Reading a nanobody interface on kinesin light chain

The surface this nanobody covers on a fungal (Dikarya) kinesin light chain consists of helices and a loop, with hydrophobic side chains lying among glutamates and lysines. Every structure and outcome here is computed, and none is measured.

Target: MANLAATYCNQERWNEAEGLQIAVMEARKRLLGEEHPDTLGSMGNLALTYKNQGRWKEAEGLEMAVMKARKRLLGEEHPDTLKA

Starting nanobody: EVQLVESGGGLVQPGGSLRLSCAASGFDLILHAMAWFRQAPGKEREGVSGITALSGNTYYADSVKGRFTISSDNAKNTVYLQMNSLRPEDTAVYYCARGKSIRPLSLKEEDFDYWGKGTLVTVSS

The predicted pose of the binder on its target:
């Protein structure tokens, strides 16, 4: 599904890509968690689709969520966040 | 670590207004549909209103349309229910619920995976 969604974006079929990208993001969110890099990648792809559809507020919402998650993973404001 | 904390319930006269808040933590509001449910004494819990924070789309039960307004403040990770023109039949414990999906499908309890403890709204003369 992720590769098919990318193909639809390359063909500029943004509405069809949105449906597939939501499905991929939902699956990754459930299986890997909201902050997993693959989930964040899916959110970025969906944000790009929203930008190409002119849905700037929705794109911004996803980009802010990605930025917030990456900030937590890097531990820049949470010094007790240690990763193995 | 997911928490939903409702507030704003209380005693109000018929025709009055209340604003409920649901402060969410442990997840990003924009990645889930959110809803308010209510349960009156002796009745089944029923869906009241829902919102997708990402798109801003809203849904209302017929019994509250035109009187209640659901909204979200995504920066504060908080959902609100503005309740106007309250009636005695609106008396219930109101629950905030987190949807399993970013898209709202319906106000069915099975579509929601986390619930607040509820806030009591009493409408009485």
């Amino acid at each position: 599904m992720a590769n098919l969604a990318a193909t639809y974006c390359n063909q500029e079929r943004w509405n069809e890509a949105e449906g597939l990208q939501i499905a991929v993001m939902e699956a990754r969110k459930r299986l890997l968690g909201e902050e997993h890099p693959d989930t964040l990648g899916s959110m970025g792809n969906l944000a790009l689709t929203y930008k190409n559809q002119g849905r700037w507020k929705e794109a911004e919402g996803l980009e802010m969520a990605v930025m917030k998650a990456r900030k937590r993973l890097l531990g820049e404001e949470h010094p007790d966040t240690l990763k193995a | 670590e997911v928490q939903l904390v409702e507030s704003g319930g209380g005693l109000v006269q018929p025709g009055g207004s209340l604003r409920l808040s649901c402060a969410a933590s442990g997840f990003d509001l924009i990645l889930h549909a959110m809803a308010w449910f209510r349960q009156a004494p002796g009745k089944e819990r029923e869906g009241v209103s829902g919102i997708t924070a990402l798109s801003g789309n809203t849904y209302y039960a017929d019994s509250v349309k035109g009187r209640f307004t659901i909204s979200s403040d995504n920066a504060k990770n908080t959902v609100y229910l503005q309740m106007n023109s309250l009636r005695p039949e609106d008396t219930a414990v109101y629950y905030c619920a987190r949807g399993k999906s970013i898209r709202p499908l319906s106000l069915k309890e099975e579509d929601f995976d986390y619930w607040g403890k509820g806030t009591l709204v009493t409408v009485s003369s």

Numbering runs sequentially along each chain, without an antibody scheme. Mutated positions are always the binder's, and the residues they contact are the target's. Binder positions 28 to 32 lie in CDR1, 54 and 55 in CDR2, and 98 to 104 in CDR3. Each variant is built on the best design so far, the incumbent, and compared with it. Its mutations are kept only if it takes over.

What happens with I30->T and S101->N? I30 rests on target G61, while S101 grazes E26 and K29.

Result: The variant scores below the incumbent and has no reliable pose. Threonine may offer too little hydrophobic surface, but either mutation could be responsible.

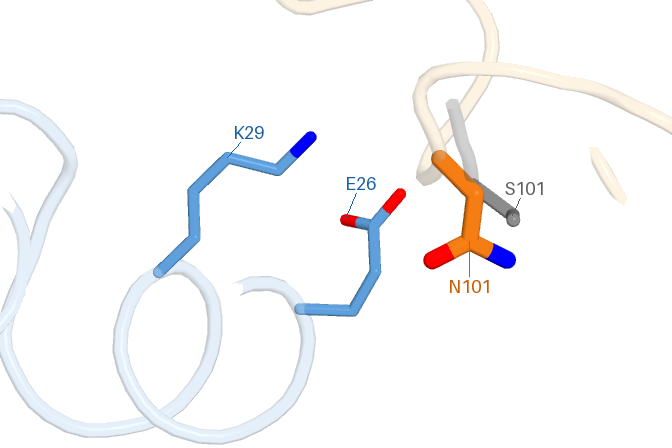
S101->N near target E26 and K29, with the old side chain gray, the new one orange and target residues blue. Each close-up shows one of several predicted models, with close polar atoms joined by dashes; only those that persist from model to model count as bonds in the text.

How does L54->F fare with S101->R? L54 packs against target Y50, E58 and L62, and S101 hardly reaches the target.

Result: Computed binding goes down sharply, and the placement is uncertain. A rigid ring may not fit where leucine does.

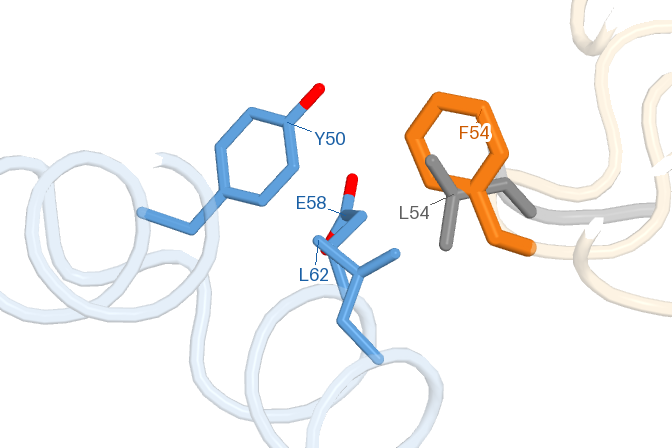
L54->F beside target Y50, E58 and L62.

What about D28->T and I102->M? D28 forms a salt bridge with target K68 and a backbone hydrogen bond to E34. I102 touches M25 and E26, its backbone bonding to E26.

Result: Predicted affinity is higher, making this the incumbent. T28 gives up the salt bridge but adds a hydrogen bond to E34, and M102 keeps M25 and the backbone bond. Binder I30 shifts from G61 to L62 and A65, and L31 gains M25. Removing a negative charge beside E34 plausibly helps.

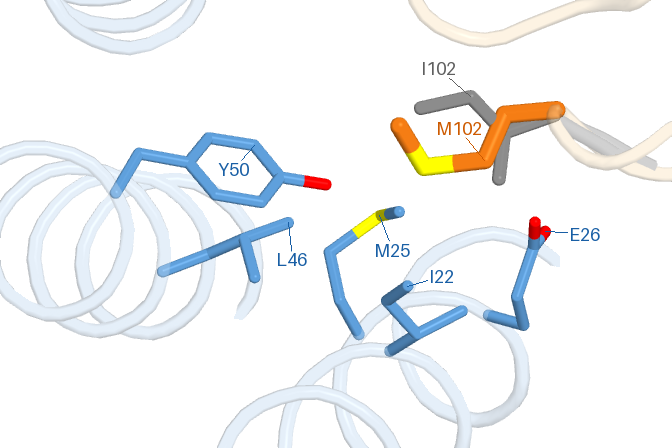
I102->M among target I22, M25, E26, L46 and Y50.

What follows from H32->G and S101->A? H32 lies against target K29 and hydrogen-bonds to E34, while S101 skims E26 and K29.

Result: The variant heavily underperforms in silico, with no dependable pose. Glycine removes the side chain and loosens the loop, probably the costlier change.

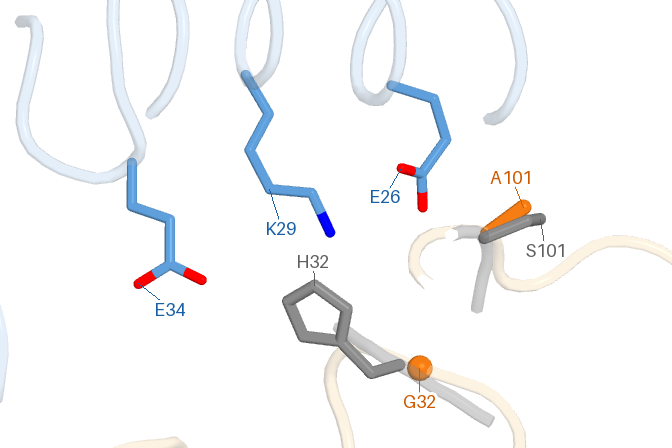
H32->G and S101->A with target E26, K29 and E34.

Where do S55->D and M102->F lead? S55 touches target E58, and M102 sits on M25 with its backbone bonded to E26.

Result: The pair is expected to reduce affinity. F102 keeps the bond and spreads over I22, M25 and E26, but binder L54 loses G61. D55 sets an acid against E58, which may outweigh the added packing.

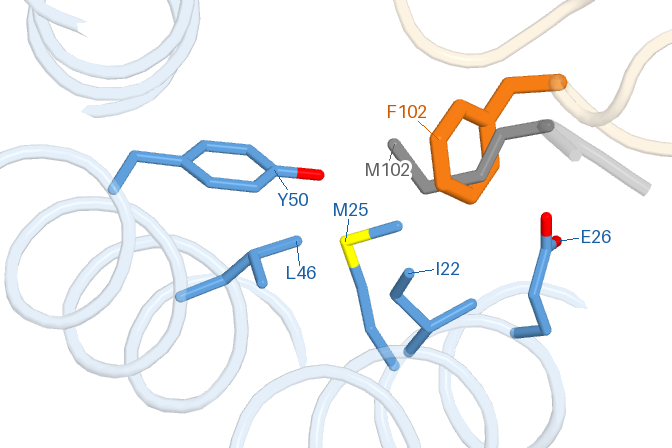
M102->F among target I22, M25, E26, L46 and Y50.

How do L54->Y and S101->D compare? L54 now contacts target E58, G61 and L62, and S101 remains at the edge of E26 and K29.

Result: Predicted affinity is much lower, and no clear pose emerges. Crowding by the ring and repulsion from E26 are both plausible.

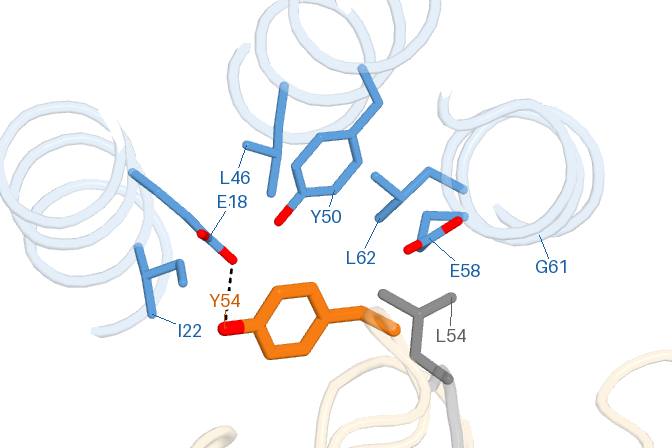
L54->Y with nearby target residues including Y50, E58, G61 and L62.

What do H32->Y and L54->S do? H32 engages target K29 and E34, while L54 covers E58, G61 and L62.

Result: This variant scores far below the incumbent. Y32 preserves the histidine's contacts, but S54 only brushes Y50 and E58, and binder K100 loses its backbone bond to K29. Lost packing at position 54 is the likelier cause.

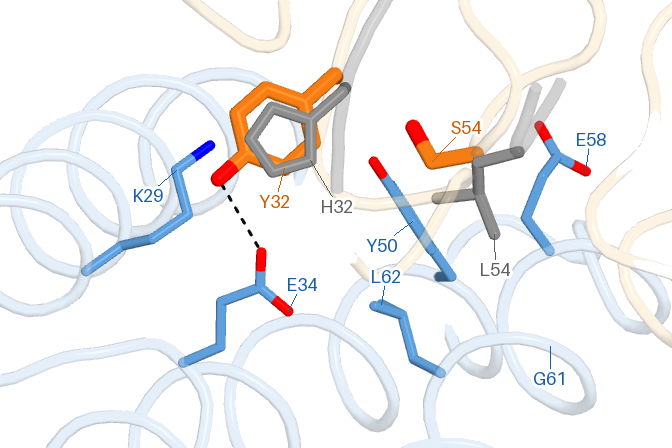
L54->S and H32->Y with target K29, E34, Y50, E58, G61 and L62.

What comes of L31->K and H32->N? L31 nestles among target M25, K29, E34 and M43, with a backbone bond to K29. H32 contacts K29 and E34.

Result: Computed binding drops steeply, leaving the pose unresolved. Lysine would put a charge between methionines, and asparagine may fall short of the histidine's partners.

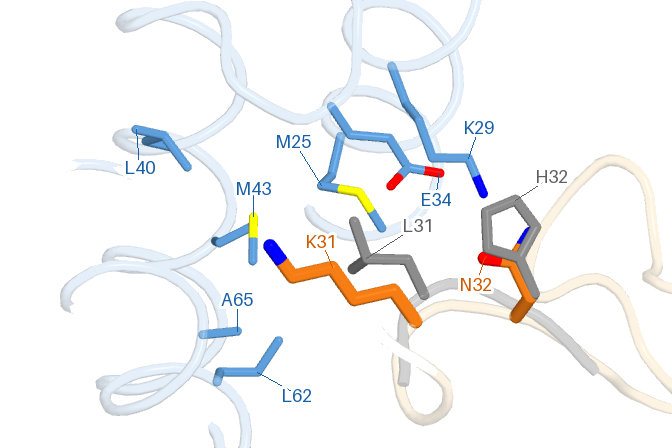
L31->K and H32->N laid onto the earlier design's pose, near target M25, K29, E34 and M43.

And L29->F with I30->V? Binder L29 has no lasting target contact, while I30 rests on L62 and A65.

Result: The variant outperforms the incumbent in silico and replaces it. F29 also stays off the target, V30 just grazes G61 and A65, and T28 now packs against E34. These contacts hardly explain the gain, which may reflect loop shape.

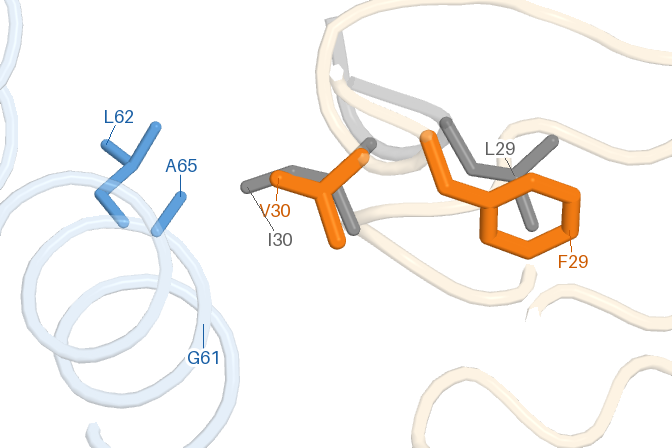
I30->V and L29->F near target G61, L62 and A65.

What is the effect of T28->N and L54->R? T28 hydrogen-bonds to and lies against target E34, and L54 covers E58, G61 and L62.

Result: A large reduction in affinity is expected, and the pose is unreliable. Arginine may suit the partly hydrophobic site poorly, and asparagine may not reproduce threonine's fit.

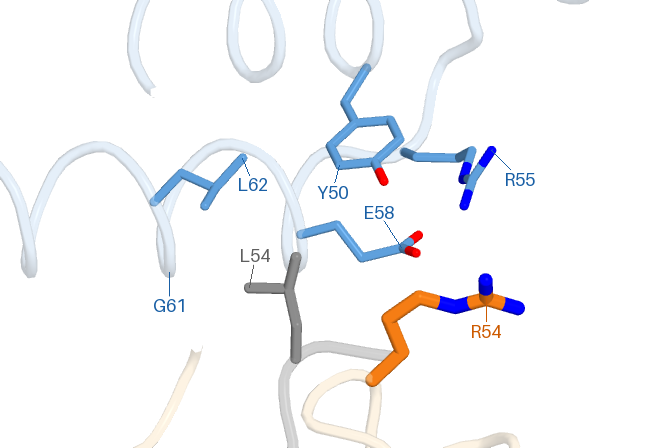
L54->R laid onto the earlier design's pose, with target Y50, R55, E58, G61 and L62.

How about T28->D and R103->I? T28 holds target E34, and R103 leans on I22.

Result: Predicted affinity falls a long way. I103 still touches I22, and binder S101 gains a hydrogen bond to E26. D28 keeps only the backbone bond and sits close to E34 and E35, suggesting charge repulsion.

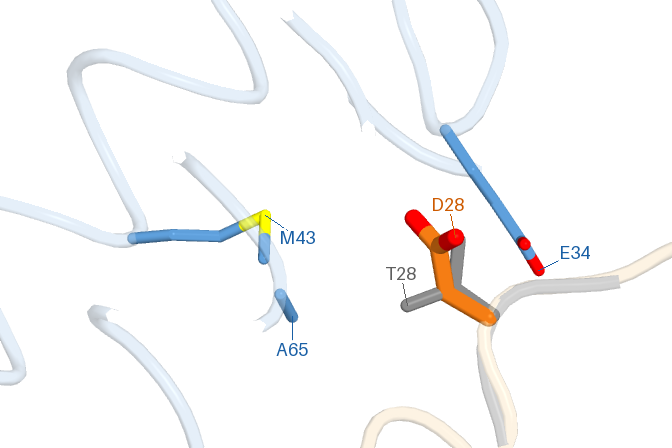
T28->D beside target E34, M43 and A65.

What if T28->D comes with L31->V? T28 is bonded to target E34, and L31 contacts M25, K29, E34 and M43.

Result: The variant scores well below the incumbent. D28 touches A65 but again approaches E34 and E35. V31 keeps M43 and the backbone bond yet loses its other packing, so both mutations probably cost something.

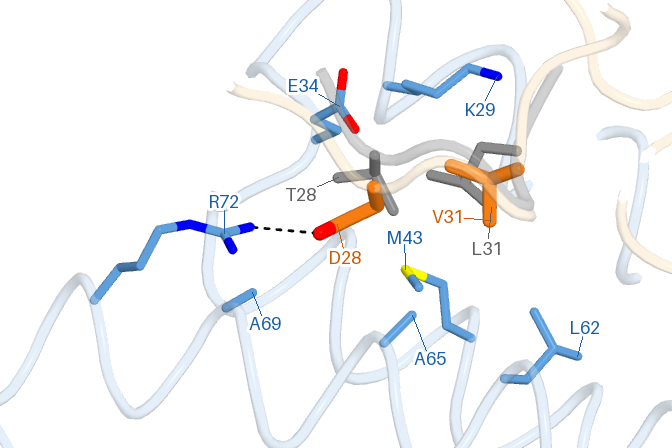
L31->V and T28->D with target residues including K29, E34, M43 and A65.

What do S55->K and R98->L bring? S55 touches and hydrogen-bonds to target E58, while R98 scarcely reaches E34.

Result: Computed binding goes down markedly, without a trustworthy pose. Lysine may be too long here, or R98 may support the binder's own loops.

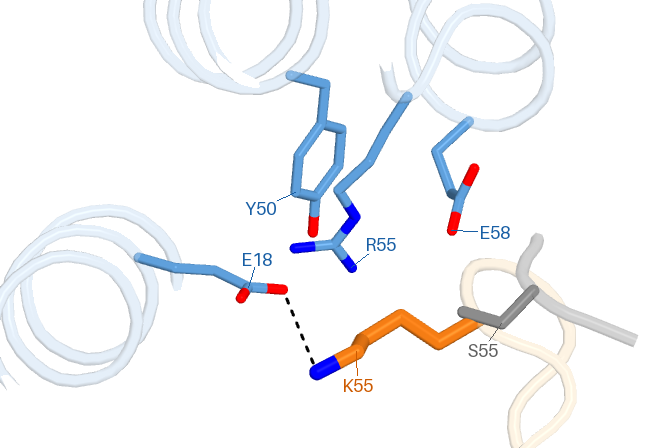
S55->K near target E18, Y50, R55 and E58.

How does S55->R do alongside S101->D? S55 is bonded to target E58, and S101 lightly touches E26 and K29.

Result: It underperforms badly in silico. The new arginine forms a salt bridge with E58 but also nears the target's own R55, while D101 presses on E26. The two like-charge pairings may outweigh the bridge.

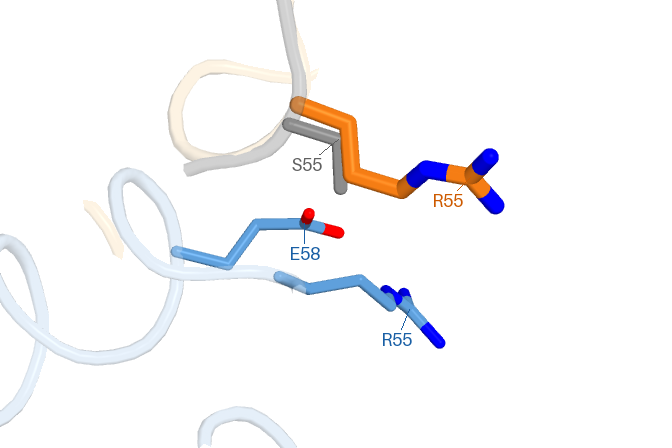
Binder S55->R beside target R55 and E58.

What happens under S55->G and M102->K? S55 bonds to target E58, while M102 packs against M25 and bonds to E26 through its backbone.

Result: Predicted affinity is far lower, and no convincing pose is found. Glycine forfeits the hydroxyl, and lysine brings charge to a largely hydrophobic patch.

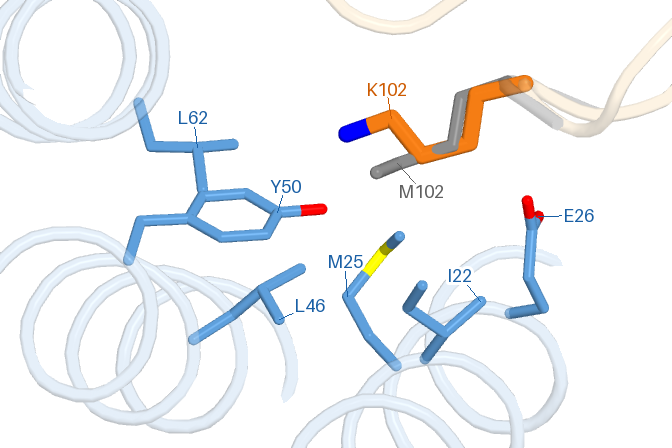
M102->K laid onto the earlier design's pose, among target I22, M25, E26, L46, Y50 and L62.

What about S101->R with P104->L? S101 skirts target E26 and K29, and P104 makes no consistent contact.

Result: These mutations are expected to enhance affinity, and both enter the incumbent. R101 packs against E26 and M102 gains I22, although S55 loses its hydrogen bond. L104 stays off the target. Arginine may complement the glutamate, or losing proline may relax the loop. The earlier setback with S101->R may therefore stem from its partner, L54->F.

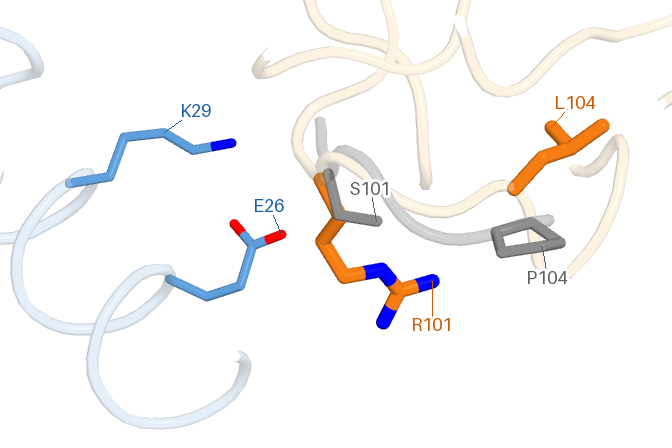
S101->R and P104->L with target E26 and K29.

Where do R101->S and R103->I leave the design? R101 lies against target E26, and R103 against I22.

Result: Computed binding goes down. S101 hydrogen-bonds to E26 and binder S55 regains its bond to E58, but I103 leaves I22 and barely meets E26. Removing two positive charges near an acidic surface may be the cost.

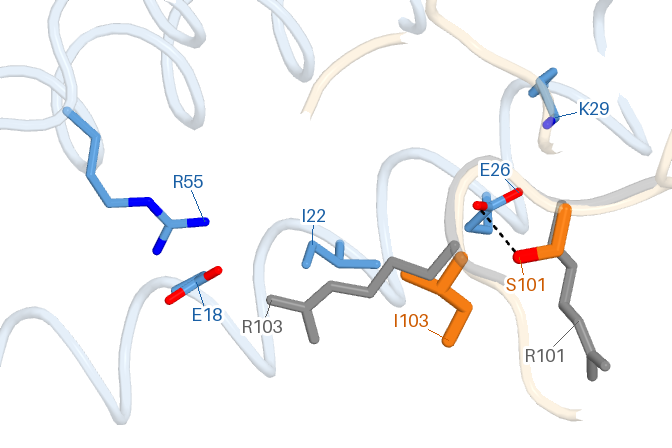
R101->S and R103->I near target E18, I22, E26, K29 and R55.

The best design carries D28->T, L29->F, I30->V, S101->R, I102->M and P104->L. It scores far above the start, with a confidently predicted interface.

Final nanobody: EVQLVESGGGLVQPGGSLRLSCAASGFTFVLHAMAWFRQAPGKEREGVSGITALSGNTYYADSVKGRFTISSDNAKNTVYLQMNSLRPEDTAVYYCARGKRMRLLSLKEEDFDYWGKGTLVTVSS

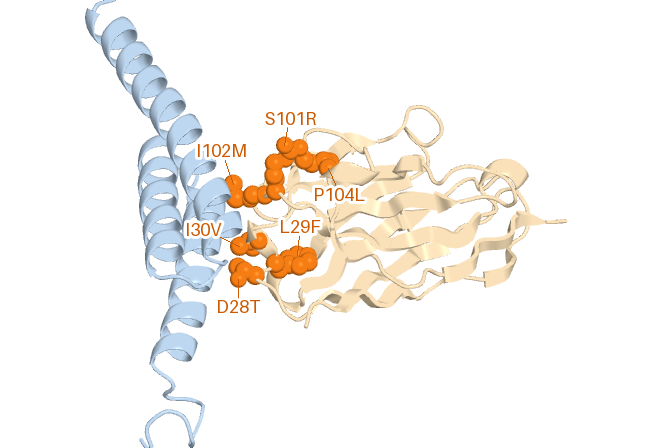
The final complex, target pale blue and binder pale orange, with side chains that differ from the start as orange spheres.

Because the mutations come in pairs, preferences at single positions are inferences. The predictions favor leucine at binder position 31 against target M25 and M43, leucine at 54 over E58, G61 and L62, and methionine at 102 on I22 and M25. Around target E34 they favor neutral hydrogen-bonding side chains, T28 and H32. They also favor a small serine at 55 beside E58, and arginines at 101 and 103 by E26 and I22. Backbone bonds from binder L31 and K100 to K29, and from M102 to E26, complete the interface.

The predictions disfavor acids at 28, 55 and 101, where target glutamates are close, and charges at the hydrophobic positions 31, 54 and 102. They also argue against shrinking L31, H32 or L54, placing a ring at 54, or putting a long basic side chain at 55.